Biochemist: What are the two sequences?

Structural biologist: The target is a DinB family protein from Flavobacteriaceae, possibly just one domain of it: MLKQATNQNLEYLEDILNQLNDDQFSRSLEILSKSTIGMHVRHILEFYTCLINAVKRNDVVDYDSRVRDTSLESSTLNCLNTIQNISEFLDGVNEDIDMKLRVNYALASNKEGDETITINTSLHRELQYNIEHAVHHLAIIKIGIRSLEDSFNLDENFGVAASTIRNKNACAQ

The starting minibinder has 69 residues: SKERVRKAKKVFKAISETRKGVQRILDLLRELARAAGAGEDVFREIDALQRFAYGRFHSMMDLTLRLAA

In silico complex, binder last:
Amino acid sequence: MLKQATNQNLEYLEDILNQLNDDQFSRSLEILSKSTIGMHVRHILEFYTCLINAVKRNDVVDYDSRVRDTSLESSTLNCLNTIQNISEFLDGVNEDIDMKLRVNYALASNKEGDETITINTSLHRELQYNIEHAVHHLAIIKIGIRSLEDSFNLDENFGVAASTIRNKNACAQ
Amino acid sequence: SKERVRKAKKVFKAISETRKGVQRILDLLRELARAAGAGEDVFREIDALQRFAYGRFHSMMDLTLRLAA
């Protein structure tokens, strides 16, 4: 179930947010090309929030125009609060909702830059996209956390795609 | 203060675990309502219970944020 997979990624985020202080969270890290752990967490949370707002308002999903909240890369406590709001939404939502997605493309032949189109999608499809998007950022966050100290406790599947986990389990028999 | 943030995180963790427990109860109530052939009024009642409980968790989180500020 996509709700369960989303909740698992949110639990991974909660785990690290409870172990990091705000100084570590907002530290520029060379191994992350001078980005911060907080920037990656913020990106995950803003995308989920964008989707949730589109559902609540019966509006087009537009991740490029999503609301930006810089506190989500400076305050671990604000991130935990936002995670709670996302979890609450998932507990009450009917996943069978048709939606529209606004997409911006940059084409090699288009000298004017981005083009905007609107495509059909669904809450199921956007949840799947957000799960995959979160896994990519969790993998980067894991690299950042490892660079700080060896004392952090991370689940072995932190930032690992579900298909990779299934292969490991099949081989471990 | 770092101490207040640490204490606030403990409160948030406790709220998160309690909310998950409440949601399990509500999900089981919905399963029971379906098995009983309950009408829409029963499902609206369960929805109202959920909104009430979540309102209390939001209030606790809001207070926690104020105290950690």
């Amino acid at each position: 179930m996509l709700k369960q997979a989303t909740n698992q990624n949110l639990e991974y985020l909660e785990d690290i947010l409870n172990q990091l202080n705000d100084d570590q969270f907002s530290r520029s890290l060379e191994i992350l090309s001078k980005s911060t752990i907080g920037m990656h967490v913020r990106h995950i949370l803003e995308f989920y929030t964008c989707l949730i707002n589109a559902v609540k308002r019966n509006d087009v999903v537009d991740y490029d125009s999503r609301v930006r909240d810089t506190s989500l890369e400076s305050s671990t406590l604000n991130c935990l609060n936002t995670i709670q709001n996302i979890s609450e939404f998932l507990d009450g939502v009917n996943e069978d909702i048709d939606m529209k997605l606004r997409v911006n493309y940059a084409l090699a032949s288009n000298k004017e830059g981005d083009e905007t189109i609107t495509i059909n999608t669904s809450l199921h499809r956007e949840l799947q996209y957000n799960i995959e998007h979160a896994v990519h950022h969790l993998a980067i966050i894991k690299i950042g956390i490892r660079s700080l100290e060896d004392s952090f406790n991370l689940d072995e599947n932190f930032g690992v795609a579900a298909s990779t986990i299934r292969n490991k389990n099949a081989c471990a028999q | 203060s770092k101490e207040r943030v640490r204490k606030a995180k403990k409160v948030f963790k406790a709220i998160s675990e309690t909310r998950k427990g409440v949601q399990r109860i509500l999900d089981l109530l919905r399963e029971l309502a379906r098995a009983a052939g309950a009408g829409e009024d029963v499902f609206r009642e369960i929805d109202a219970l959920q909104r009430f409980a979540y309102g209390r968790f939001h209030s606790m989180m809001d207070l926690t944020l104020r105290l950690a500020a």

Biochemist: Where does it sit?

Structural biologist: Its two helices lie against a mostly helical site, with target L77 and L80 at one end, N81 and Q84 in the middle, and the acidic E88 and D91 beyond. Target E11, E14 and D23 flank them. The structures, and every gain, loss or tie, are computational estimates, not measurements.

Biochemist: What do the binder changes S16→T/M61→V do?

Structural biologist: The modelled interaction gets weaker. T16 keeps the hydrogen bond to target E14 and adds one to Q84, while V61 still lies against target N81 and Q84. Binder K2 loses its salt bridge to target D23, and binder H58 its packing on target E88, but neither change can be singled out.

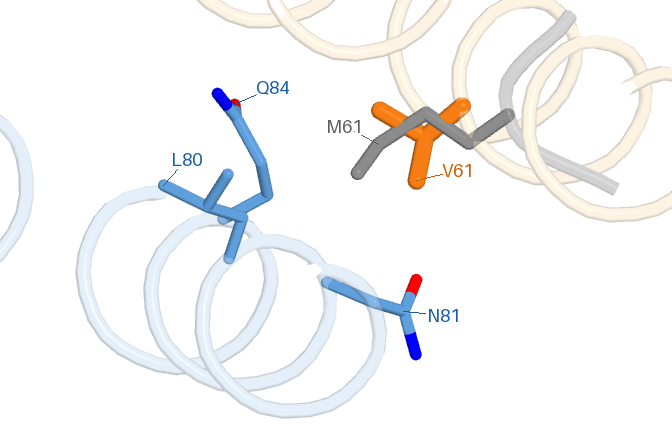
M61→V beside target L80, N81 and Q84, with the old side chain gray, the new one orange and target residues blue. Throughout, dashed lines are the polar contacts of just the one model drawn; a bond that most other predictions lack is treated as absent in the text.

Biochemist: And Y54→I, in the second helix?

Structural biologist: The prediction is about level, so the starting design remains the parent. Isoleucine still touches target E88 but gives up the packing and hydrogen bond with D91, which suggests those are dispensable here.

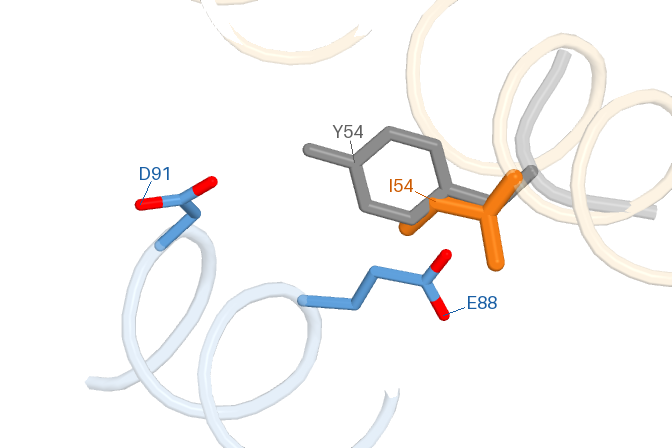
Y54→I with target E88 and D91.

Biochemist: What about F12→M/M60→L?

Structural biologist: This variant is superior by the score and becomes the parent. M12 keeps target L77 and L80 but leaves N81; position 60 has no lasting contact either way. Binder V5 and K9 now pack against target L77, and binder K20 gains a salt bridge to target E14. Flexible methionine may let the helix settle better, though the pair is not separated.

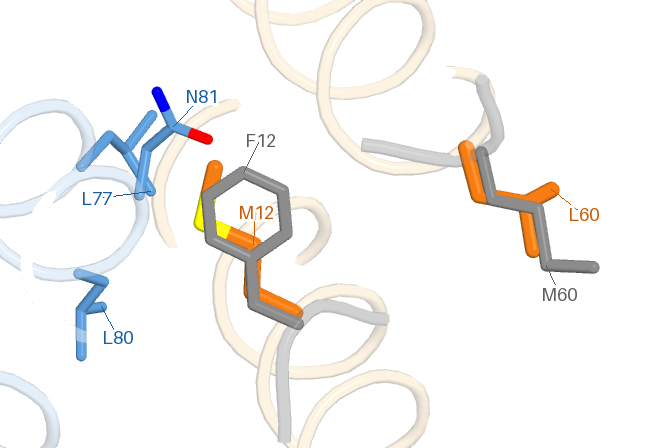
F12→M/M60→L with target L77, L80 and N81.

Biochemist: How does V5→A/R19→K/Y54→F/L65→N fare?

Structural biologist: It falls far behind in the prediction, with no reliable placement on the target. In the parent, V5 and L65 cover target L77, while R19 and Y54 bond to target D91. Disturbing both ends together may be too much.

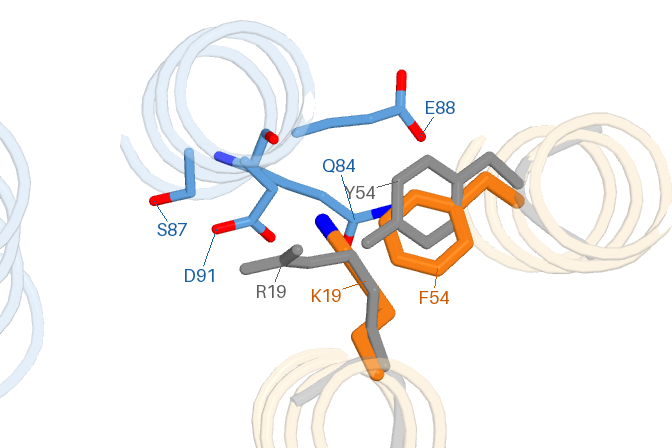
R19→K and Y54→F, overlaid on the parent's pose, with target Q84, S87, E88 and D91.

Biochemist: What happens with F57→V?

Structural biologist: The modelled interface deteriorates. F57 only grazes target Q84, and valine makes no persistent contact. Binder M61 also comes off target N81, so the ring may support its neighbours.

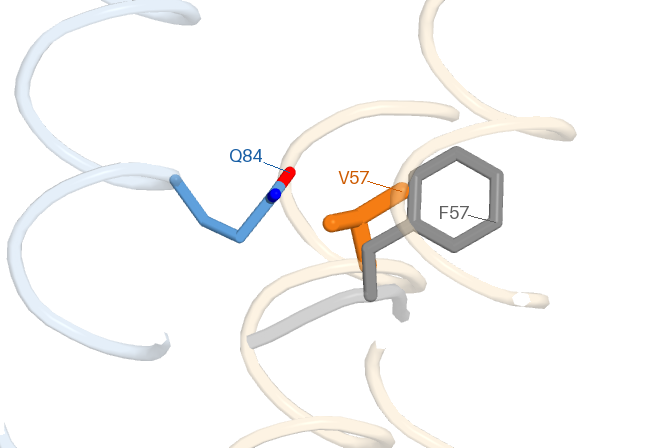
F57→V with target Q84.

Biochemist: And A68→W, near the binder's end?

Structural biologist: It is much less likely to bind, by the model, and no dependable arrangement emerges. Alanine just brushes target L77, and there may be no room for a bulky indole.

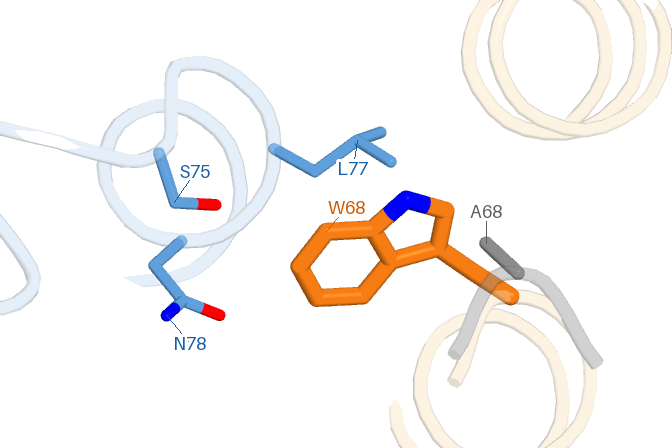
A68→W with target S75, L77 and N78.

Biochemist: What of V5→T/R19→L/H58→Y/M61→T?

Structural biologist: It is far inferior by the score, and its position is uncertain. Leucine cannot reproduce R19's salt bridge to target D91. The other changes disturb packing at target L77, N81 and Q84 and a hydrogen bond to E88, so the cause could lie in several places.

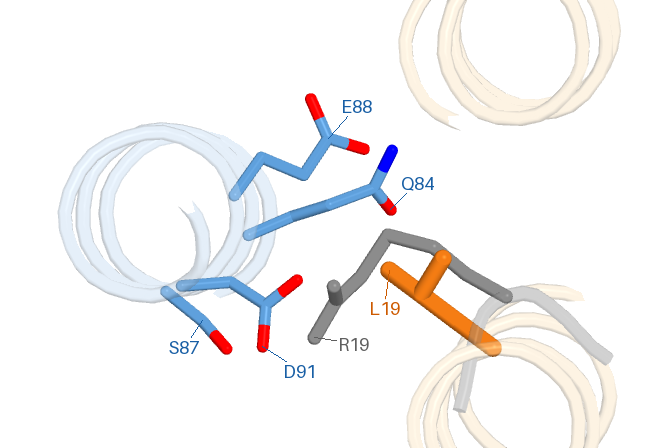
R19→L with target Q84, S87, E88 and D91.

Biochemist: How about A8→M/K9→E/S16→E/R19→F?

Structural biologist: The modelled interaction gets much weaker, leaving no trustworthy complex. The parent's K9 hydrogen-bonds to target T76 and the backbone of L17 and L20, a donor role glutamate cannot fill. E16 would also face target E14, like charge against like. Both are plausible causes, neither isolated.

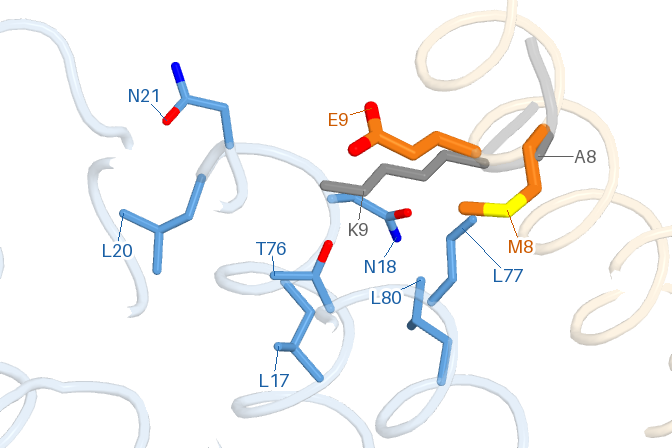
K9→E and A8→M, overlaid on the parent's pose, with target L17, L20, T76 and L77.

Biochemist: And K2→D/K9→Y/K13→Y/L65→A?

Structural biologist: The prediction puts it far behind, without a settled binding mode. K9's amino group goes again, aspartate replaces the lysine paired with target D23, and alanine offers less cover for target L77. K13 only skims target N18 to begin with.

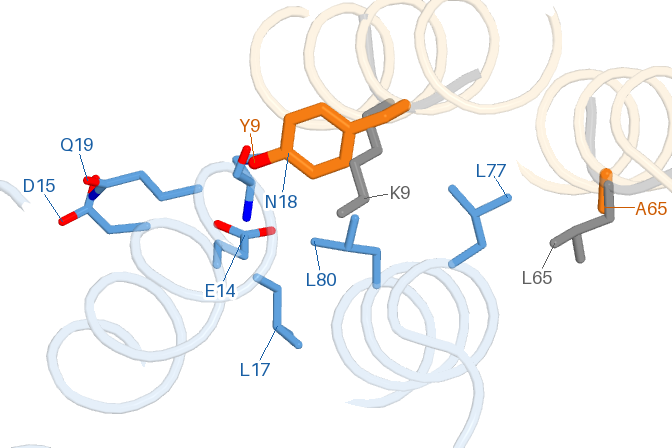
K9→Y and L65→A, overlaid on the parent's pose, with target L17, N18, L77 and L80.

Biochemist: What does V5→T/Y54→F give?

Structural biologist: A variant less likely to bind, by the model. The more polar T5 leaves target L77, as do binder K9 and M12, and F54 cannot hydrogen-bond to target D91. Since Y54→I loses that bond harmlessly, I suspect the exposure of L77, though that is an inference.

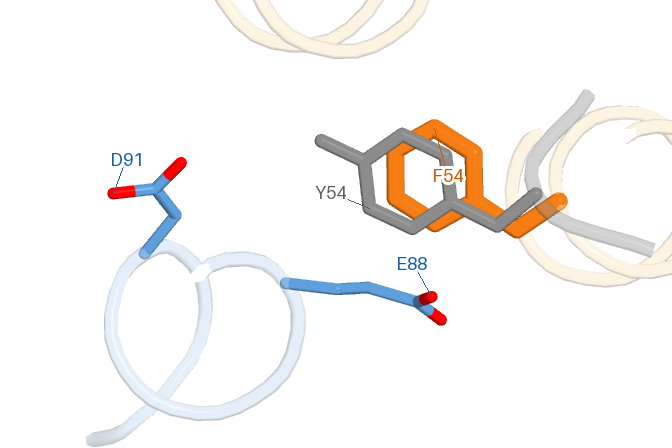
Y54→F with target E88 and D91.

Biochemist: What about M61→R?

Structural biologist: The modelled interface improves, and this is the new parent. Arginine preserves methionine's packing on target N81 and Q84, adds hydrogen bonds to N81 and N85, and forms a salt bridge with E88. A long chain with a charged, hydrogen-donating tip seems to suit this polar patch, even though some packing on target L77 and L80 is lost.

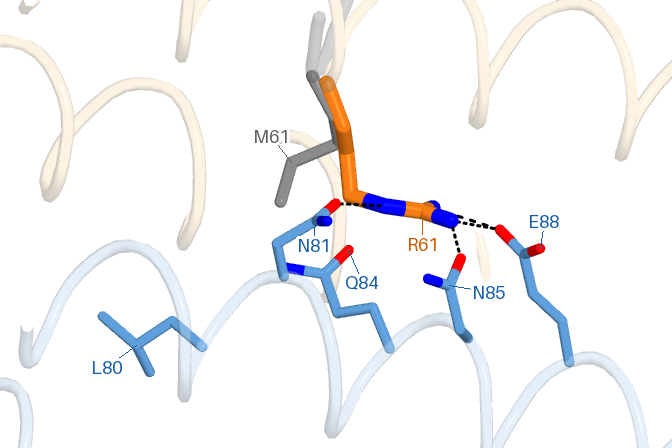
M61→R with target N81, Q84, N85 and E88.

Biochemist: And R61→K?

Structural biologist: Lysine comes out behind in the prediction. The binder shifts, and K61 pairs with target E14, keeping Q84 but abandoning N81, N85 and E88. Binder A8 and M12 slip off target L77. Charge alone appears insufficient; arginine's broad guanidinium group probably holds the arrangement together.

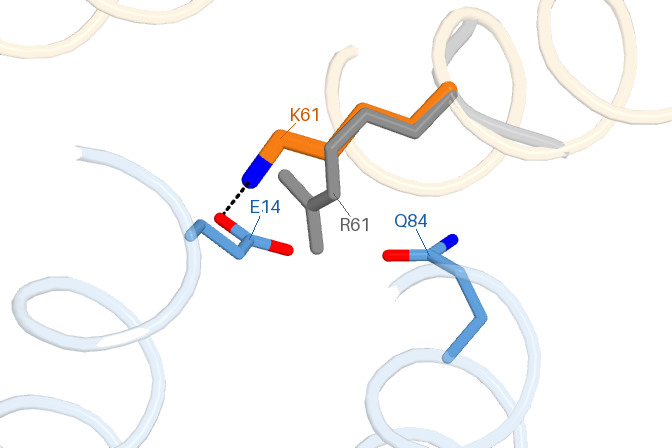
R61→K, with the parent overlaid on the new pose, beside target E14 and Q84.

Biochemist: How does K20→R/Q23→R compare?

Structural biologist: It roughly ties by the score, so the parent stays. R23 gains a salt bridge and a backbone hydrogen bond with target D91, while R20 keeps target E14 but loses E11. These effects may cancel.

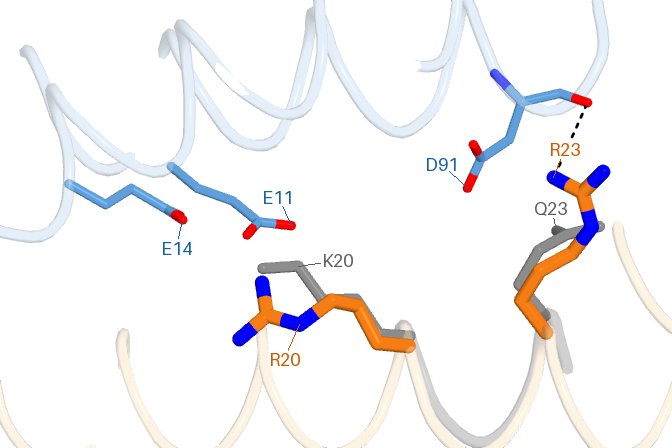
K20→R/Q23→R with target E11, E14 and D91.

Biochemist: What about V5→R/R19→Y/Q23→R/R56→T?

Structural biologist: The modelled interaction gets stronger, and all these changes carry forward. V5 has no regular contact in the parent, whereas R5 lies along target L77 and pairs with D22. Y19 packs against target S87 and E88, hydrogen-bonding to the S87 backbone and to D91. R23 supplies the salt bridge to D91 that R19 gives up. Position 56 stays clear of the target, and no single change can claim the gain.

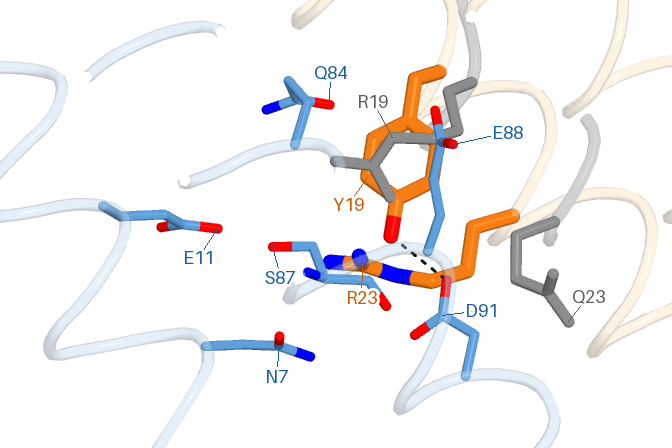
R19→Y and Q23→R with target S87, E88 and D91.

Biochemist: And R23→W/R61→H?

Structural biologist: The modelled interface deteriorates sharply, and the binder has no credible placement. The arginines that pair with target D91 and E88 both go. Tryptophan is uncharged, and histidine is shorter and mostly neutral, so neither is likely to replace them.

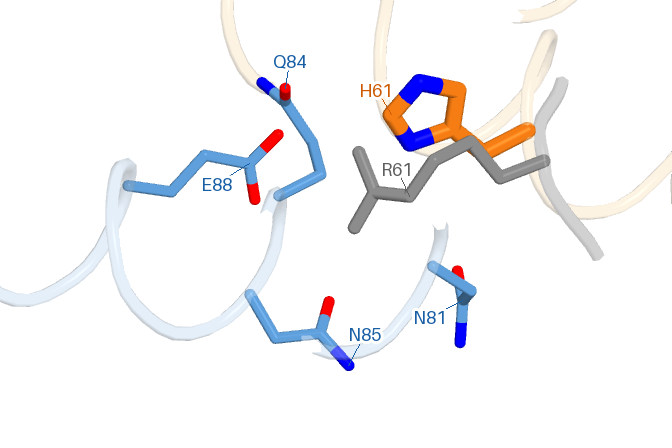
R61→H with target N81, Q84, N85 and E88.

Biochemist: What does R5→Y/K20→E do?

Structural biologist: It is far less likely to bind, by the model, with no well-defined complex. Tyrosine cannot keep R5's salt bridge to target D22, and E20 puts negative charge beside target E11 and E14, where repulsion seems likely.

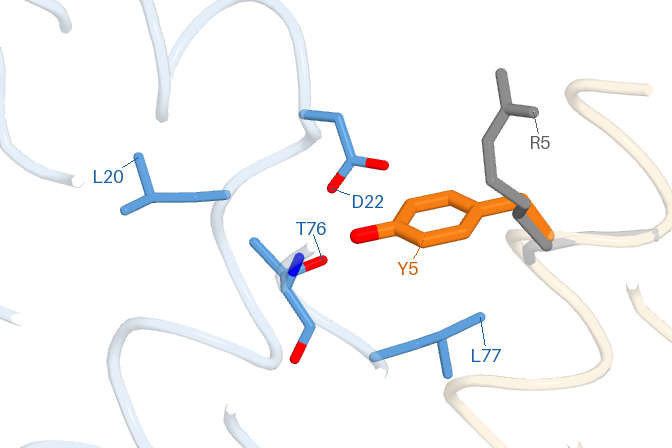
R5→Y, overlaid on the parent's pose, with target L20, D22, T76 and L77.

Biochemist: And K2→I/R5→V/Y54→K/L65→N?

Structural biologist: It is markedly inferior by the score. I2 and V5 make no sustained contact, and K54 hardly reaches target E88. N65 hydrogen-bonds to target N81 but no longer covers L77, and binder Y19 loses its hydrogen bonds to target S87 and D91. Both ends of the interface appear to loosen.

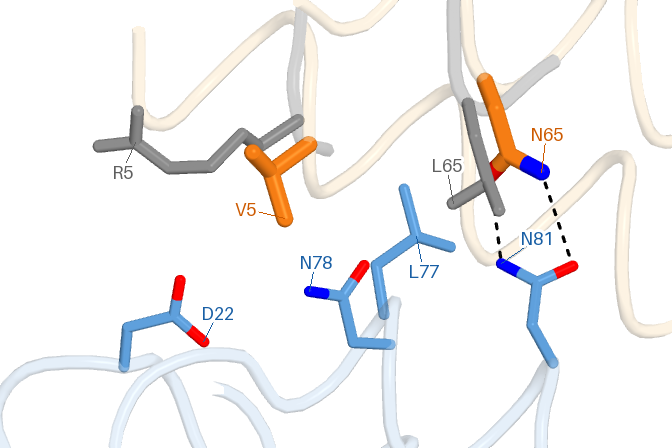
L65→N and R5→V with target D22, L77, N78 and N81.

Biochemist: Which design is best overall?

Structural biologist: The one carrying V5→R/F12→M/R19→Y/Q23→R/R56→T/M60→L/M61→R. It is far ahead of the start in the prediction, and its modelled interface is confident: SKERRRKAKKVMKAISETYKGVRRILDLLRELARAAGAGEDVFREIDALQRFAYGTFHSLRDLTLRLAA

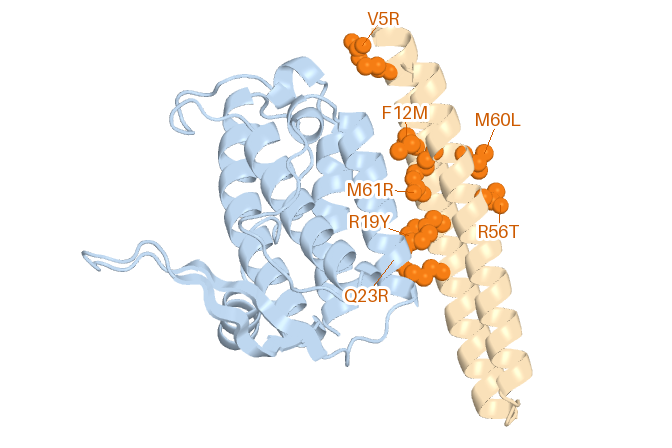
The final complex, target pale blue and binder pale orange, with side chains that differ from the start as orange spheres.

Biochemist: So what does this target want?

Structural biologist: The predictions favor nonpolar cover for its leucines, with positive charges and hydrogen-bond donors for its acids and amides. Binder A8, M12, L65 and the stems of R5 and K9 cover target L77 and L80, while K9's tip bonds to target T76 and nearby backbone. Arginine at binder position 61, spanning target N81, Q84, N85 and E88, is the clearest single gain. Binder R5, K20 and R23 pair with target D22, E14 and D91, and binder S16 and Y19 add hydrogen bonds, though these are only changed in combinations. Binder position 54 tolerates isoleucine in the starting design.

The predictions disfavor lysine at binder position 61, valine at 57 and tryptophan at 68. With less certainty, because other changes accompany them, they also argue against replacing K9 or L65 and against acidic side chains at 16 or 20, facing the target's glutamates.